Designing a small binder for Thioredoxin 1

An arginine on a surface loop of Thioredoxin 1 from Paenibacillus marks the site of interest here, with histidines to one side and a helix bearing mixed charges to the other. The binder is a helical miniprotein of 73 residues.

Target sequence: MRTEVPRKHVPHITDREFDELTFGSEEPVLVFFGSRRCKICRELFPVAEAVAHDFRGRLQVYGVNADRYRHLFNRLRLKGIPHMVLFLGGEVKVRIGGYHPRQALADKLEEWVPAEQPGNGQQPRQ

Starting binder: GPRPLSDEEKEDLERLLEEAGLNDYAKALIRYYFLAEFDPDEFDEDAYREIREKAGPKAAEAYRRIWEFLRRR

The two are predicted to dock like this:
Amino acid sequence: MRTEVPRKHVPHITDREFDELTFGSEEPVLVFFGSRRCKICRELFPVAEAVAHDFRGRLQVYGVNADRYRHLFNRLRLKGIPHMVLFLGGEVKVRIGGYHPRQALADKLEEWVPAEQPGNGQQPRQ
Amino acid sequence: GPRPLSDEEKEDLERLLEEAGLNDYAKALIRYYFLAEFDPDEFDEDAYREIREKAGPKAAEAYRRIWEFLRRR
Repeated sequence: MRTEVPRKHVPHITDREFDELTFGSEEPVLVFFGSRRCKICRELFPVAEAVAHDFRGRLQVYGVNADRYRHLFNRLRLKGIPHMVLFLGGEVKVRIGGYHPRQALADKLEEWVPAEQPGNGQQPRQ
Repeated sequence: GPRPLSDEEKEDLERLLEEAGLNDYAKALIRYYFLAEFDPDEFDEDAYREIREKAGPKAAEAYRRIWEFLRRR
């Protein structure tokens, strides 16, 4: 069991924010679609938070109420909840339906999410 | 009626969860219930029962107290 508790949790977002935070993002984004009444969603959400912690700095993770924002669920052609959708470079790359234990979900995301590169980018001018 | 939490309510939720002294699983379960949908007019007895069964009476009582706080504020 990890001893540190993450400071950031998986926030839920609205349809007004959705496009900016997903299709408009330059960083990898994972979206969790679920509902309050969905037992499997309630079982998966703690796993999604654990994975968000594991991928901190490499992946933004958000939740969406699929019942309240049914249009978003239908727009992405999702079939059933829970569903997770990975956006890379502003495009849908992977749809992950159903329950997955933490390691299985992490392994699948590692196939797609770029490795963390601290200080990546600009070199100091000489 | 059912609605999303406001930004202030989300901040209150996180503070109250931390103050309750719960483990990560219990906090995630309670958080999901409030983030997925919050109904200030109707307490969810089924949620309370599930939280008690899965995370214990301390977590279930924290769920109730947070609901009472958020519905009044």

The binder's second helix lies across the site, and the loop after it meets that arginine, target R36. Each variant is made by editing the binder in the best design so far. Every structure and outcome below is a computed prediction, not a laboratory measurement.

Problem: Should I expect R to K at position 3 to leave binding intact, or change it?

Solution: Leave it intact, by prediction. Either side chain in this loop only grazes target R68, so little is at stake. R3 stays.

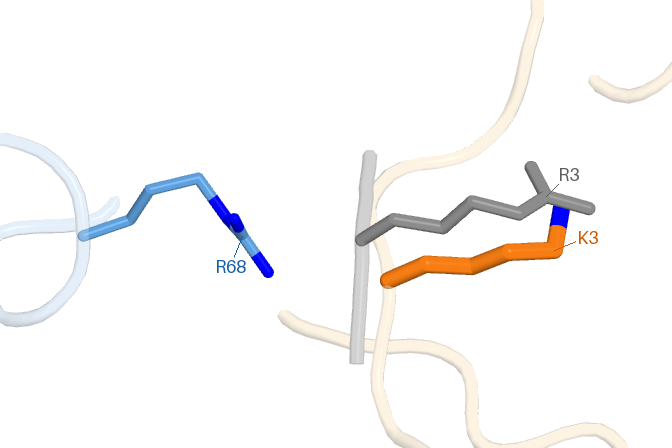
R to K at position 3, with the old side chain gray, the new one orange and target R68 blue. In every panel, a dashed line is a polar contact in that particular model; the text follows the consensus of the predictions, so the two can differ.

Problem: Does K to G at position 54 impair binding?

Solution: Yes, predicted binding is severely impaired. K54 forms a salt bridge from the third helix to target E43, and the variant has no reliable placement. Glycine removes the charge and may also loosen the helix.

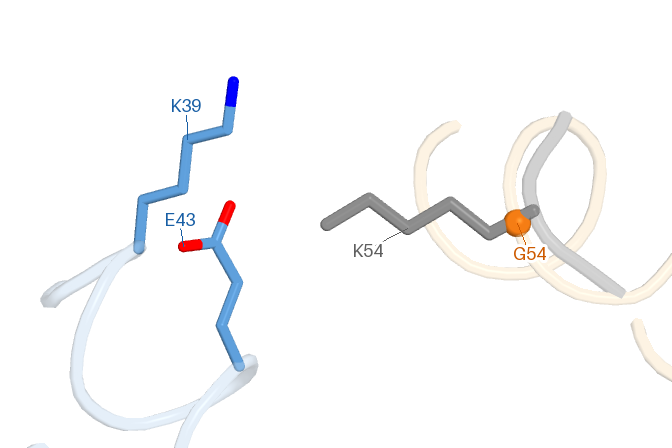
K to G at position 54, overlaid on the earlier pose near target K39 and E43.

Problem: Is Y to D at position 33 a downgrade from the best design so far?

Solution: Yes, a large predicted downgrade. Y33, in the second helix, lies against target R36 and R42 and hydrogen-bonds to both. With aspartate the docking becomes uncertain. Its charge suits arginines, but it is probably too short and polar to replace the ring's packing.

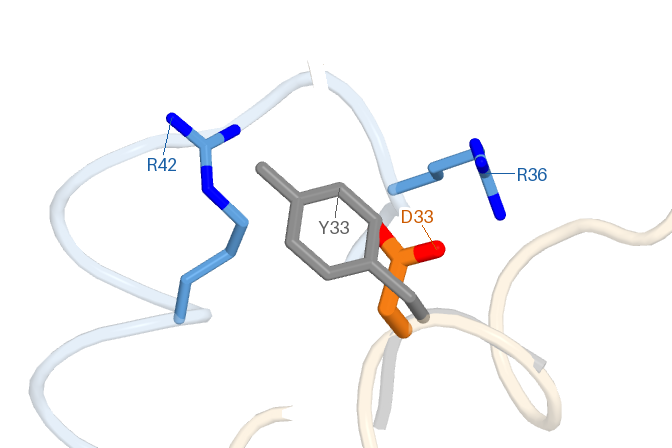
Y to D at position 33, overlaid on the earlier pose near target R36 and R42.

Problem: E to L at position 14: keep or toss?

Solution: Toss; predicted binding worsens sharply. E14, in the first helix, touches and hydrogen-bonds to target H9. Leucine cannot make that side-chain bond, which may be part of why the variant finds no clear position.

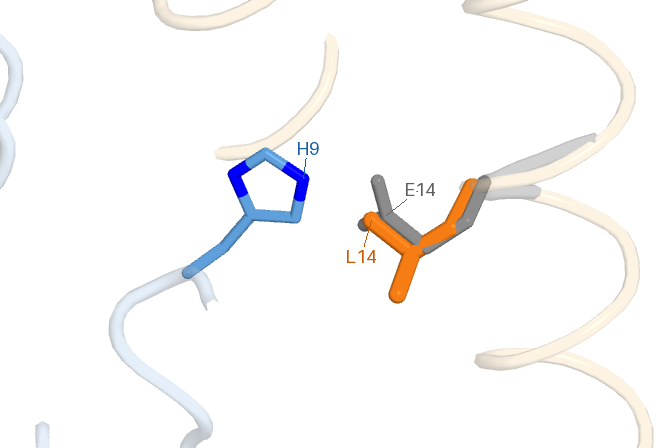
E to L at position 14, overlaid on the earlier pose near target H9.

Problem: Should I expect E to D at position 14, L to R at 35, A to E at 36 and E to D at 50 to change binding?

Solution: Yes, much for the worse in the prediction. The original residues meet target H9, H12, R36 and R42, respectively. The variant cannot be placed reliably, and no single edit can take the blame.

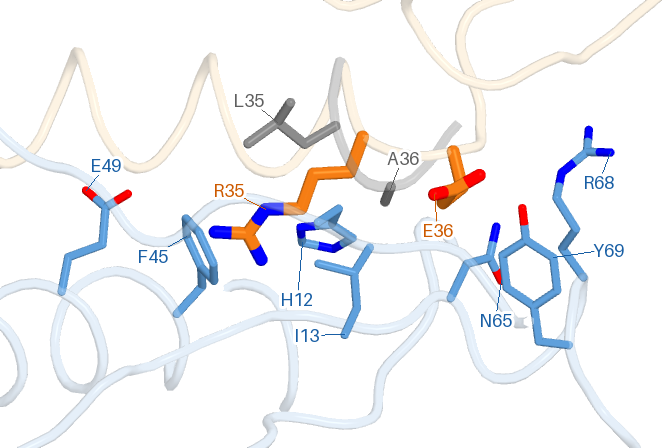
A to E at position 36 and L to R at 35, overlaid on the earlier pose near target H12, N65 and R68.

Problem: Do Y to F at position 32 and E to Y at 37 impair binding?

Solution: Yes, modelled binding suffers greatly, leaving no trustworthy arrangement. Binder Y32 nestles among target H12, F32, S35, C41, R42 and F45 and hydrogen-bonds to the backbone of target S35. Losing its hydroxyl could matter, but so could replacing E37, which rests against target R36.

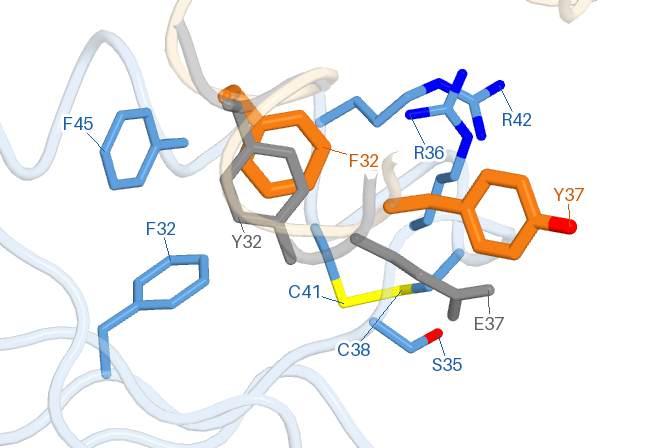
Y to F at position 32 and E to Y at 37, overlaid on the earlier pose near target S35, R36 and F45.

Problem: Should A to N at position 36 count as a downgrade?

Solution: Yes, a steep one by prediction, with the docking unresolved. A36, in the loop, sits against target R36 while its backbone bonds to target N65. Asparagine's shape or polar amide may fit poorly in these close quarters.

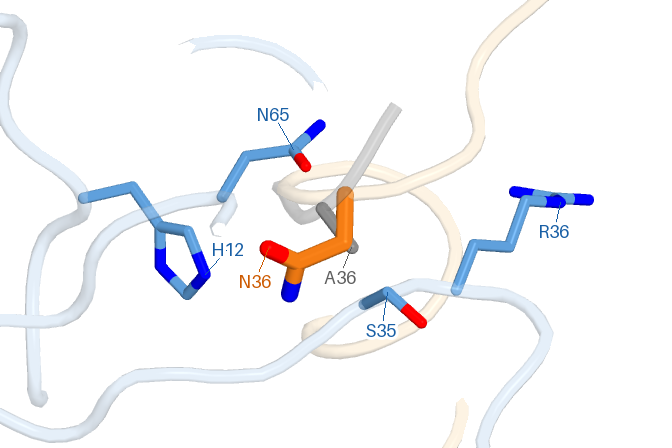
A to N at position 36, overlaid on the earlier pose near target S35, R36 and N65.

Problem: R to W at position 3 with R to L at 31: keep or toss?

Solution: Toss; expected binding is far worse, and no convincing complex forms. R3 hardly engages the target, whereas R31 hydrogen-bonds to target H9 and pairs with target E49. Losing R31 seems the likelier cause, though the edits are not separated.

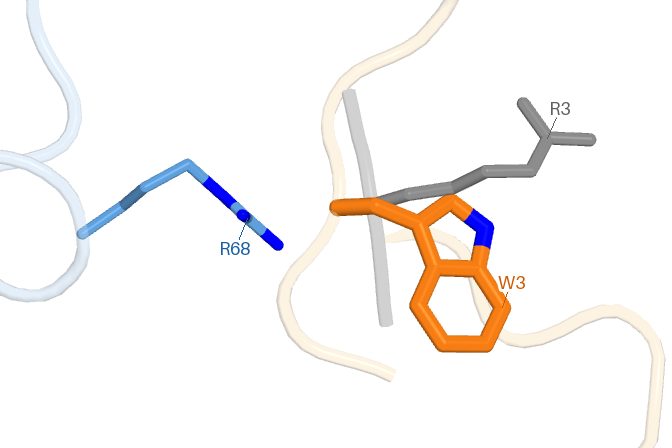
R to W at position 3, overlaid on the earlier pose near target R68.

Problem: Will A to V at position 28 leave binding intact, or change it?

Solution: Change it, with a much worse prediction. A28, in the second helix, lies against target P46. The variant's placement is doubtful, perhaps because a branched side chain holds the helices apart.

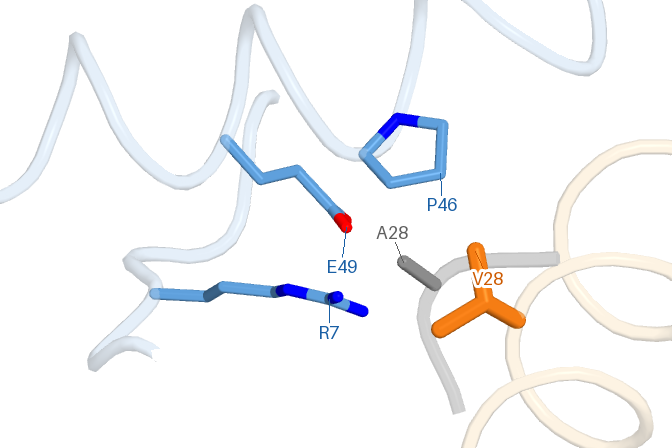
A to V at position 28, with target R7, P46 and E49.

Problem: Do E to N at position 37 and D to S at 44 impair binding?

Solution: Yes, computed binding falls steeply. Both loop residues meet target R36, E37 through packing and a backbone hydrogen bond, D44 through a salt bridge. Stripping negative charge from around the arginine may explain why the variant lacks a settled position.

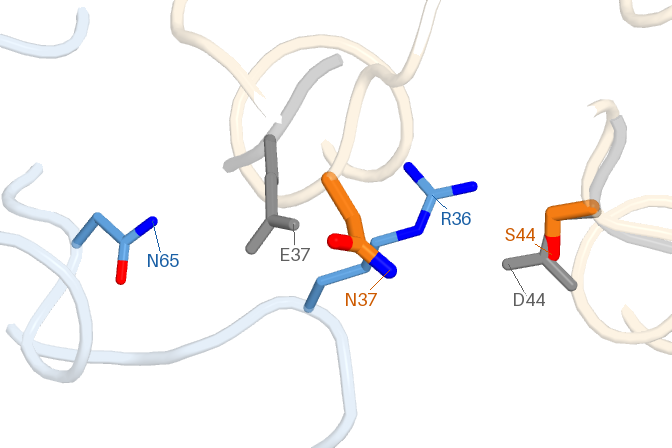
E to N at position 37 and D to S at 44, overlaid on the earlier pose near target R36 and N65.

Problem: Is Y to L at position 33 a downgrade?

Solution: No, a predicted upgrade, and L33 is carried forward. Leucine gives up the hydrogen bond to target R42 but keeps the backbone bond to target R36 and the packing against both. Nonpolar contact with the arginines' long stems appears to matter more than tyrosine's hydroxyl.

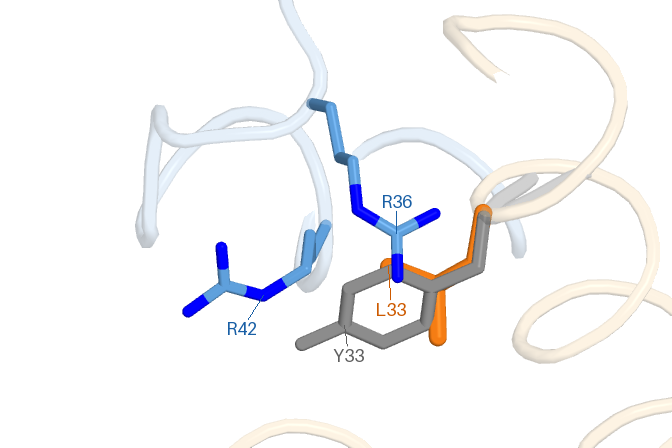
Y to L at position 33, with target R36 and R42.

Problem: E to N at position 14, Y to W at 25, Y to G at 32 and L to H at 35: keep or toss?

Solution: Toss; modelled binding is far worse, with no dependable docking. Glycine removes the well-surrounded Y32 ring, a plausible cause. However, E14, Y25 and L35 touch target H9, P46 and H12, respectively, so their edits may contribute.

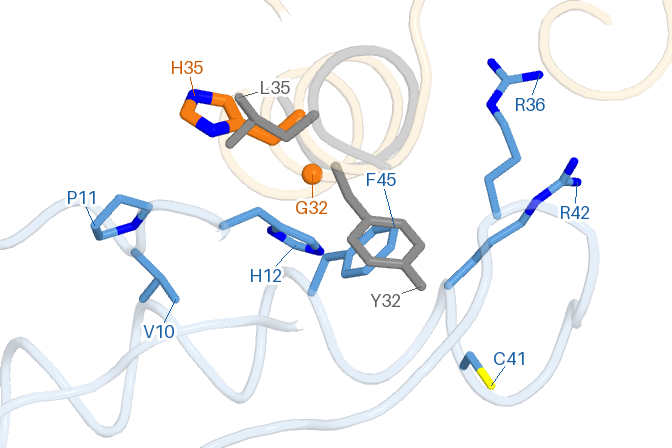
Y to G at position 32 and L to H at 35, with target H12, C41, R42 and F45.

Problem: Should I expect Y to K at position 32 and L to G at 33 to change binding?

Solution: Yes, greatly for the worse by prediction, and the binding position is unclear. Lysine puts a charge where a ring meets target F32 and F45, and glycine leaves no side chain against target R36 and R42. Either could be responsible.

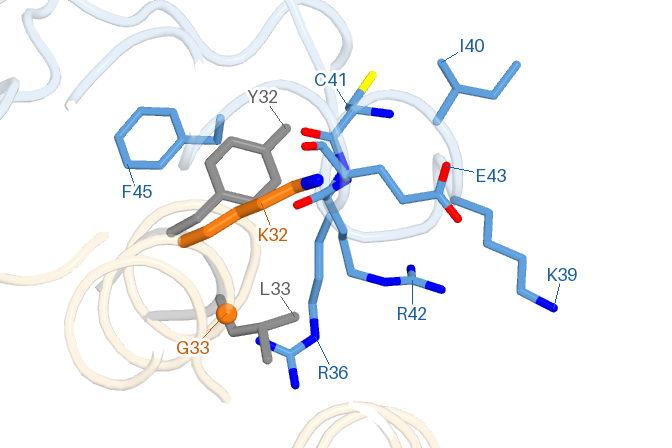
Y to K at position 32 and L to G at 33, overlaid on the earlier pose near target R36, R42 and F45.

Problem: Does L to Y at position 35 impair binding?

Solution: Yes, predicted binding is impaired. Both residues touch target H12 from the end of the second helix, so the contacts do not explain the loss. The ring may simply be too bulky.

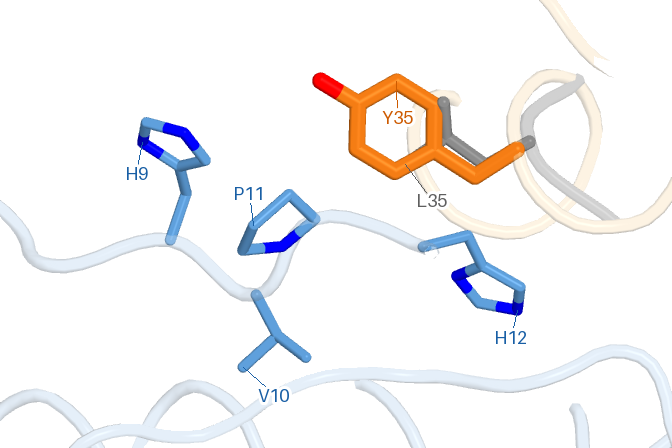
L to Y at position 35, with target H9, P11 and H12.

Problem: Is the variant with K to Y at position 10, D to E at 12, A to T at 36 and E to D at 37 a downgrade?

Solution: No, a computed upgrade, and all four edits carry forward. T36 keeps alanine's contacts and adds packing against target S35 and N65. D37 keeps the backbone bond to target R36 but trades packing there for a hydrogen bond to target N65 and a salt bridge with target R68. Y10 brushes target H9 and P11 instead of H12, and position 12 still makes no steady contact.

Elsewhere, binder P2 gains a backbone bond to target R68 and binder L29 meets target R42. E14 leaves target H9, so that contact seems dispensable here. A better-fitting loop plausibly explains the gain, but no edit is tested alone.

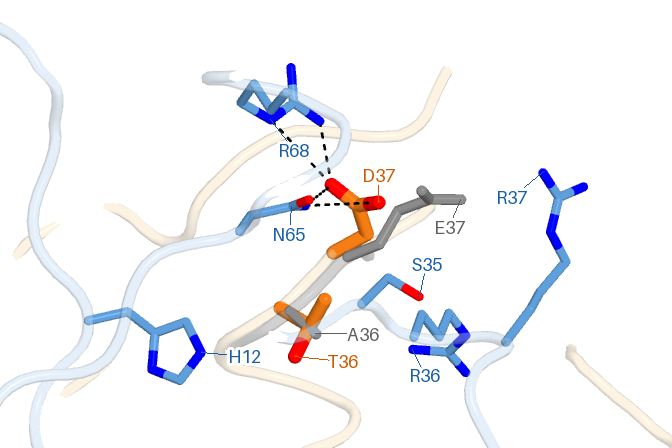
A to T at position 36 and E to D at 37, with target S35, R36, N65 and R68.

Problem: E to L at position 50: keep or toss?

Solution: Toss; predicted binding drops sharply. Leucine still touches target R42 from the third helix but forfeits the salt bridge, and binder A28 loses contact with target E49. The bridge apparently outweighs any repulsion between E50 and nearby target E43.

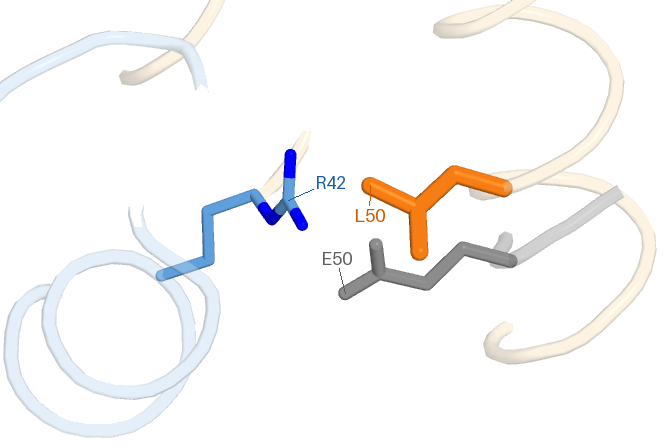
E to L at position 50, with target R42.

Problem: Will R to D at position 3 and L to S at 35 leave binding intact, or change it?

Solution: Change it, for the better in the prediction, and both are kept. Where R3 only skims the like-charged target R68, D3 forms a salt bridge. Serine preserves leucine's contact with target H12. Binder P4 shifts from target R68 to T14, binder P2 loses its bond to R68, and the backbone bond of binder T36 moves from target N65 to R36. The charge reversal is an appealing explanation, but serine may share the credit.

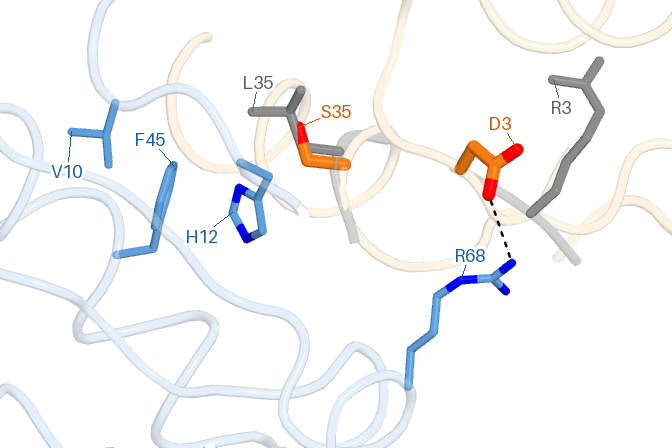
L to S at position 35 and R to D at 3, with target H12, F45 and R68.

Problem: Does D to P at position 37 impair binding?

Solution: Yes, expected binding is impaired. The hydrogen bond to target N65 and salt bridge with target R68 give way to glancing contact with R36 and N65. Binder T36 also loses its packing against target S35 and its bond to target R36, suggesting that rigid proline distorts the loop.

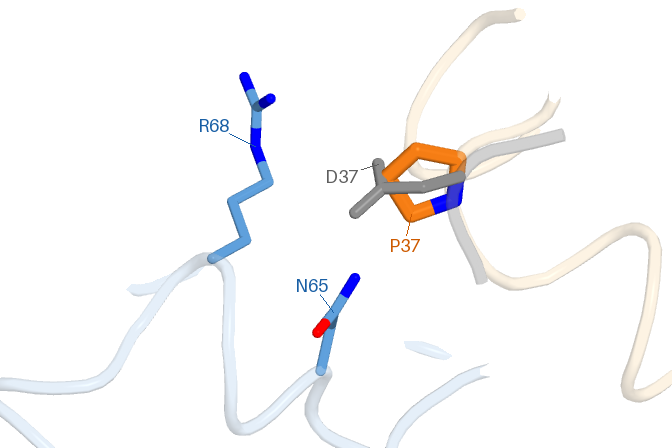
D to P at position 37, with target N65 and R68.

Problem: Is L to E at position 33 a downgrade from the best design so far?

Solution: Yes, a predicted downgrade. Glutamate keeps the backbone bond but replaces packing against target R36 and R42 with salt bridges. Binder L29 slides from target R42 to P46, and binder R31 and T36 lose hydrogen bonds, although D37 regains one to target R36. As with aspartate here, complementary charge seems a poor substitute for nonpolar packing.

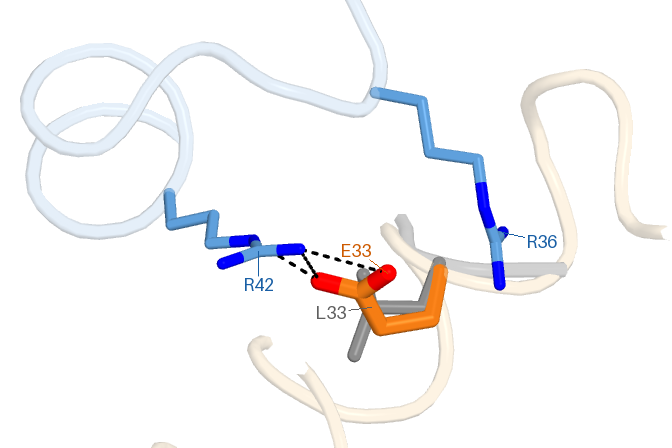
L to E at position 33, with target R36 and R42.

The best design overall carries R to D at position 3, K to Y at 10, D to E at 12, Y to L at 33, L to S at 35, A to T at 36 and E to D at 37. It is predicted to bind far better than the start, and its interface is modelled with confidence.

Final binder: GPDPLSDEEYEELERLLEEAGLNDYAKALIRYLFSTDFDPDEFDEDAYREIREKAGPKAAEAYRRIWEFLRRR

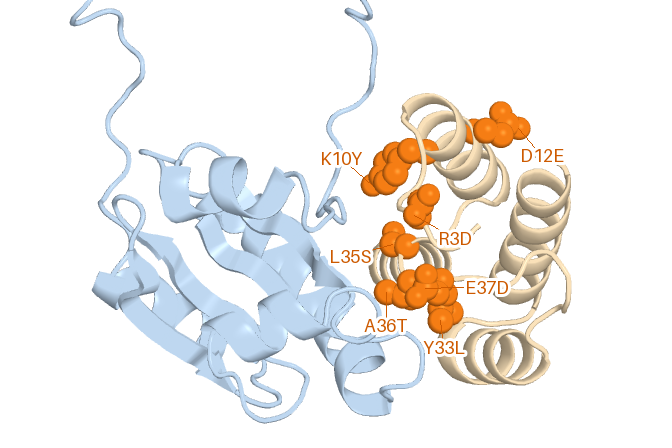
The final complex, with the target pale blue, the binder pale orange and side chains that differ from the start as orange spheres.

The predictions favor an interface centered on the binder's second helix: tyrosine at 32 against target F32, C41 and F45, leucine at 33 against target R36 and R42, and a small alanine at 28 facing target P46. Compact polar residues follow, with serine at 35, threonine at 36 and aspartate at 37, though each arrives alongside other edits.

Around that center, the predictions favor matched charges: binder D3 and D37 for target R68, D44 for target R36, E50 for target R42, K54 for target E43 and R31 for target E49. Single edits support this most directly at 37, 50 and 54. They disfavor acids at 33, leucine at 14 or 50, valine at 28, tyrosine at 35, asparagine at 36, proline at 37 and glycine at 54. This target's arginines appear to want both nonpolar cover and acidic partners, each supplied from its own position on the binder.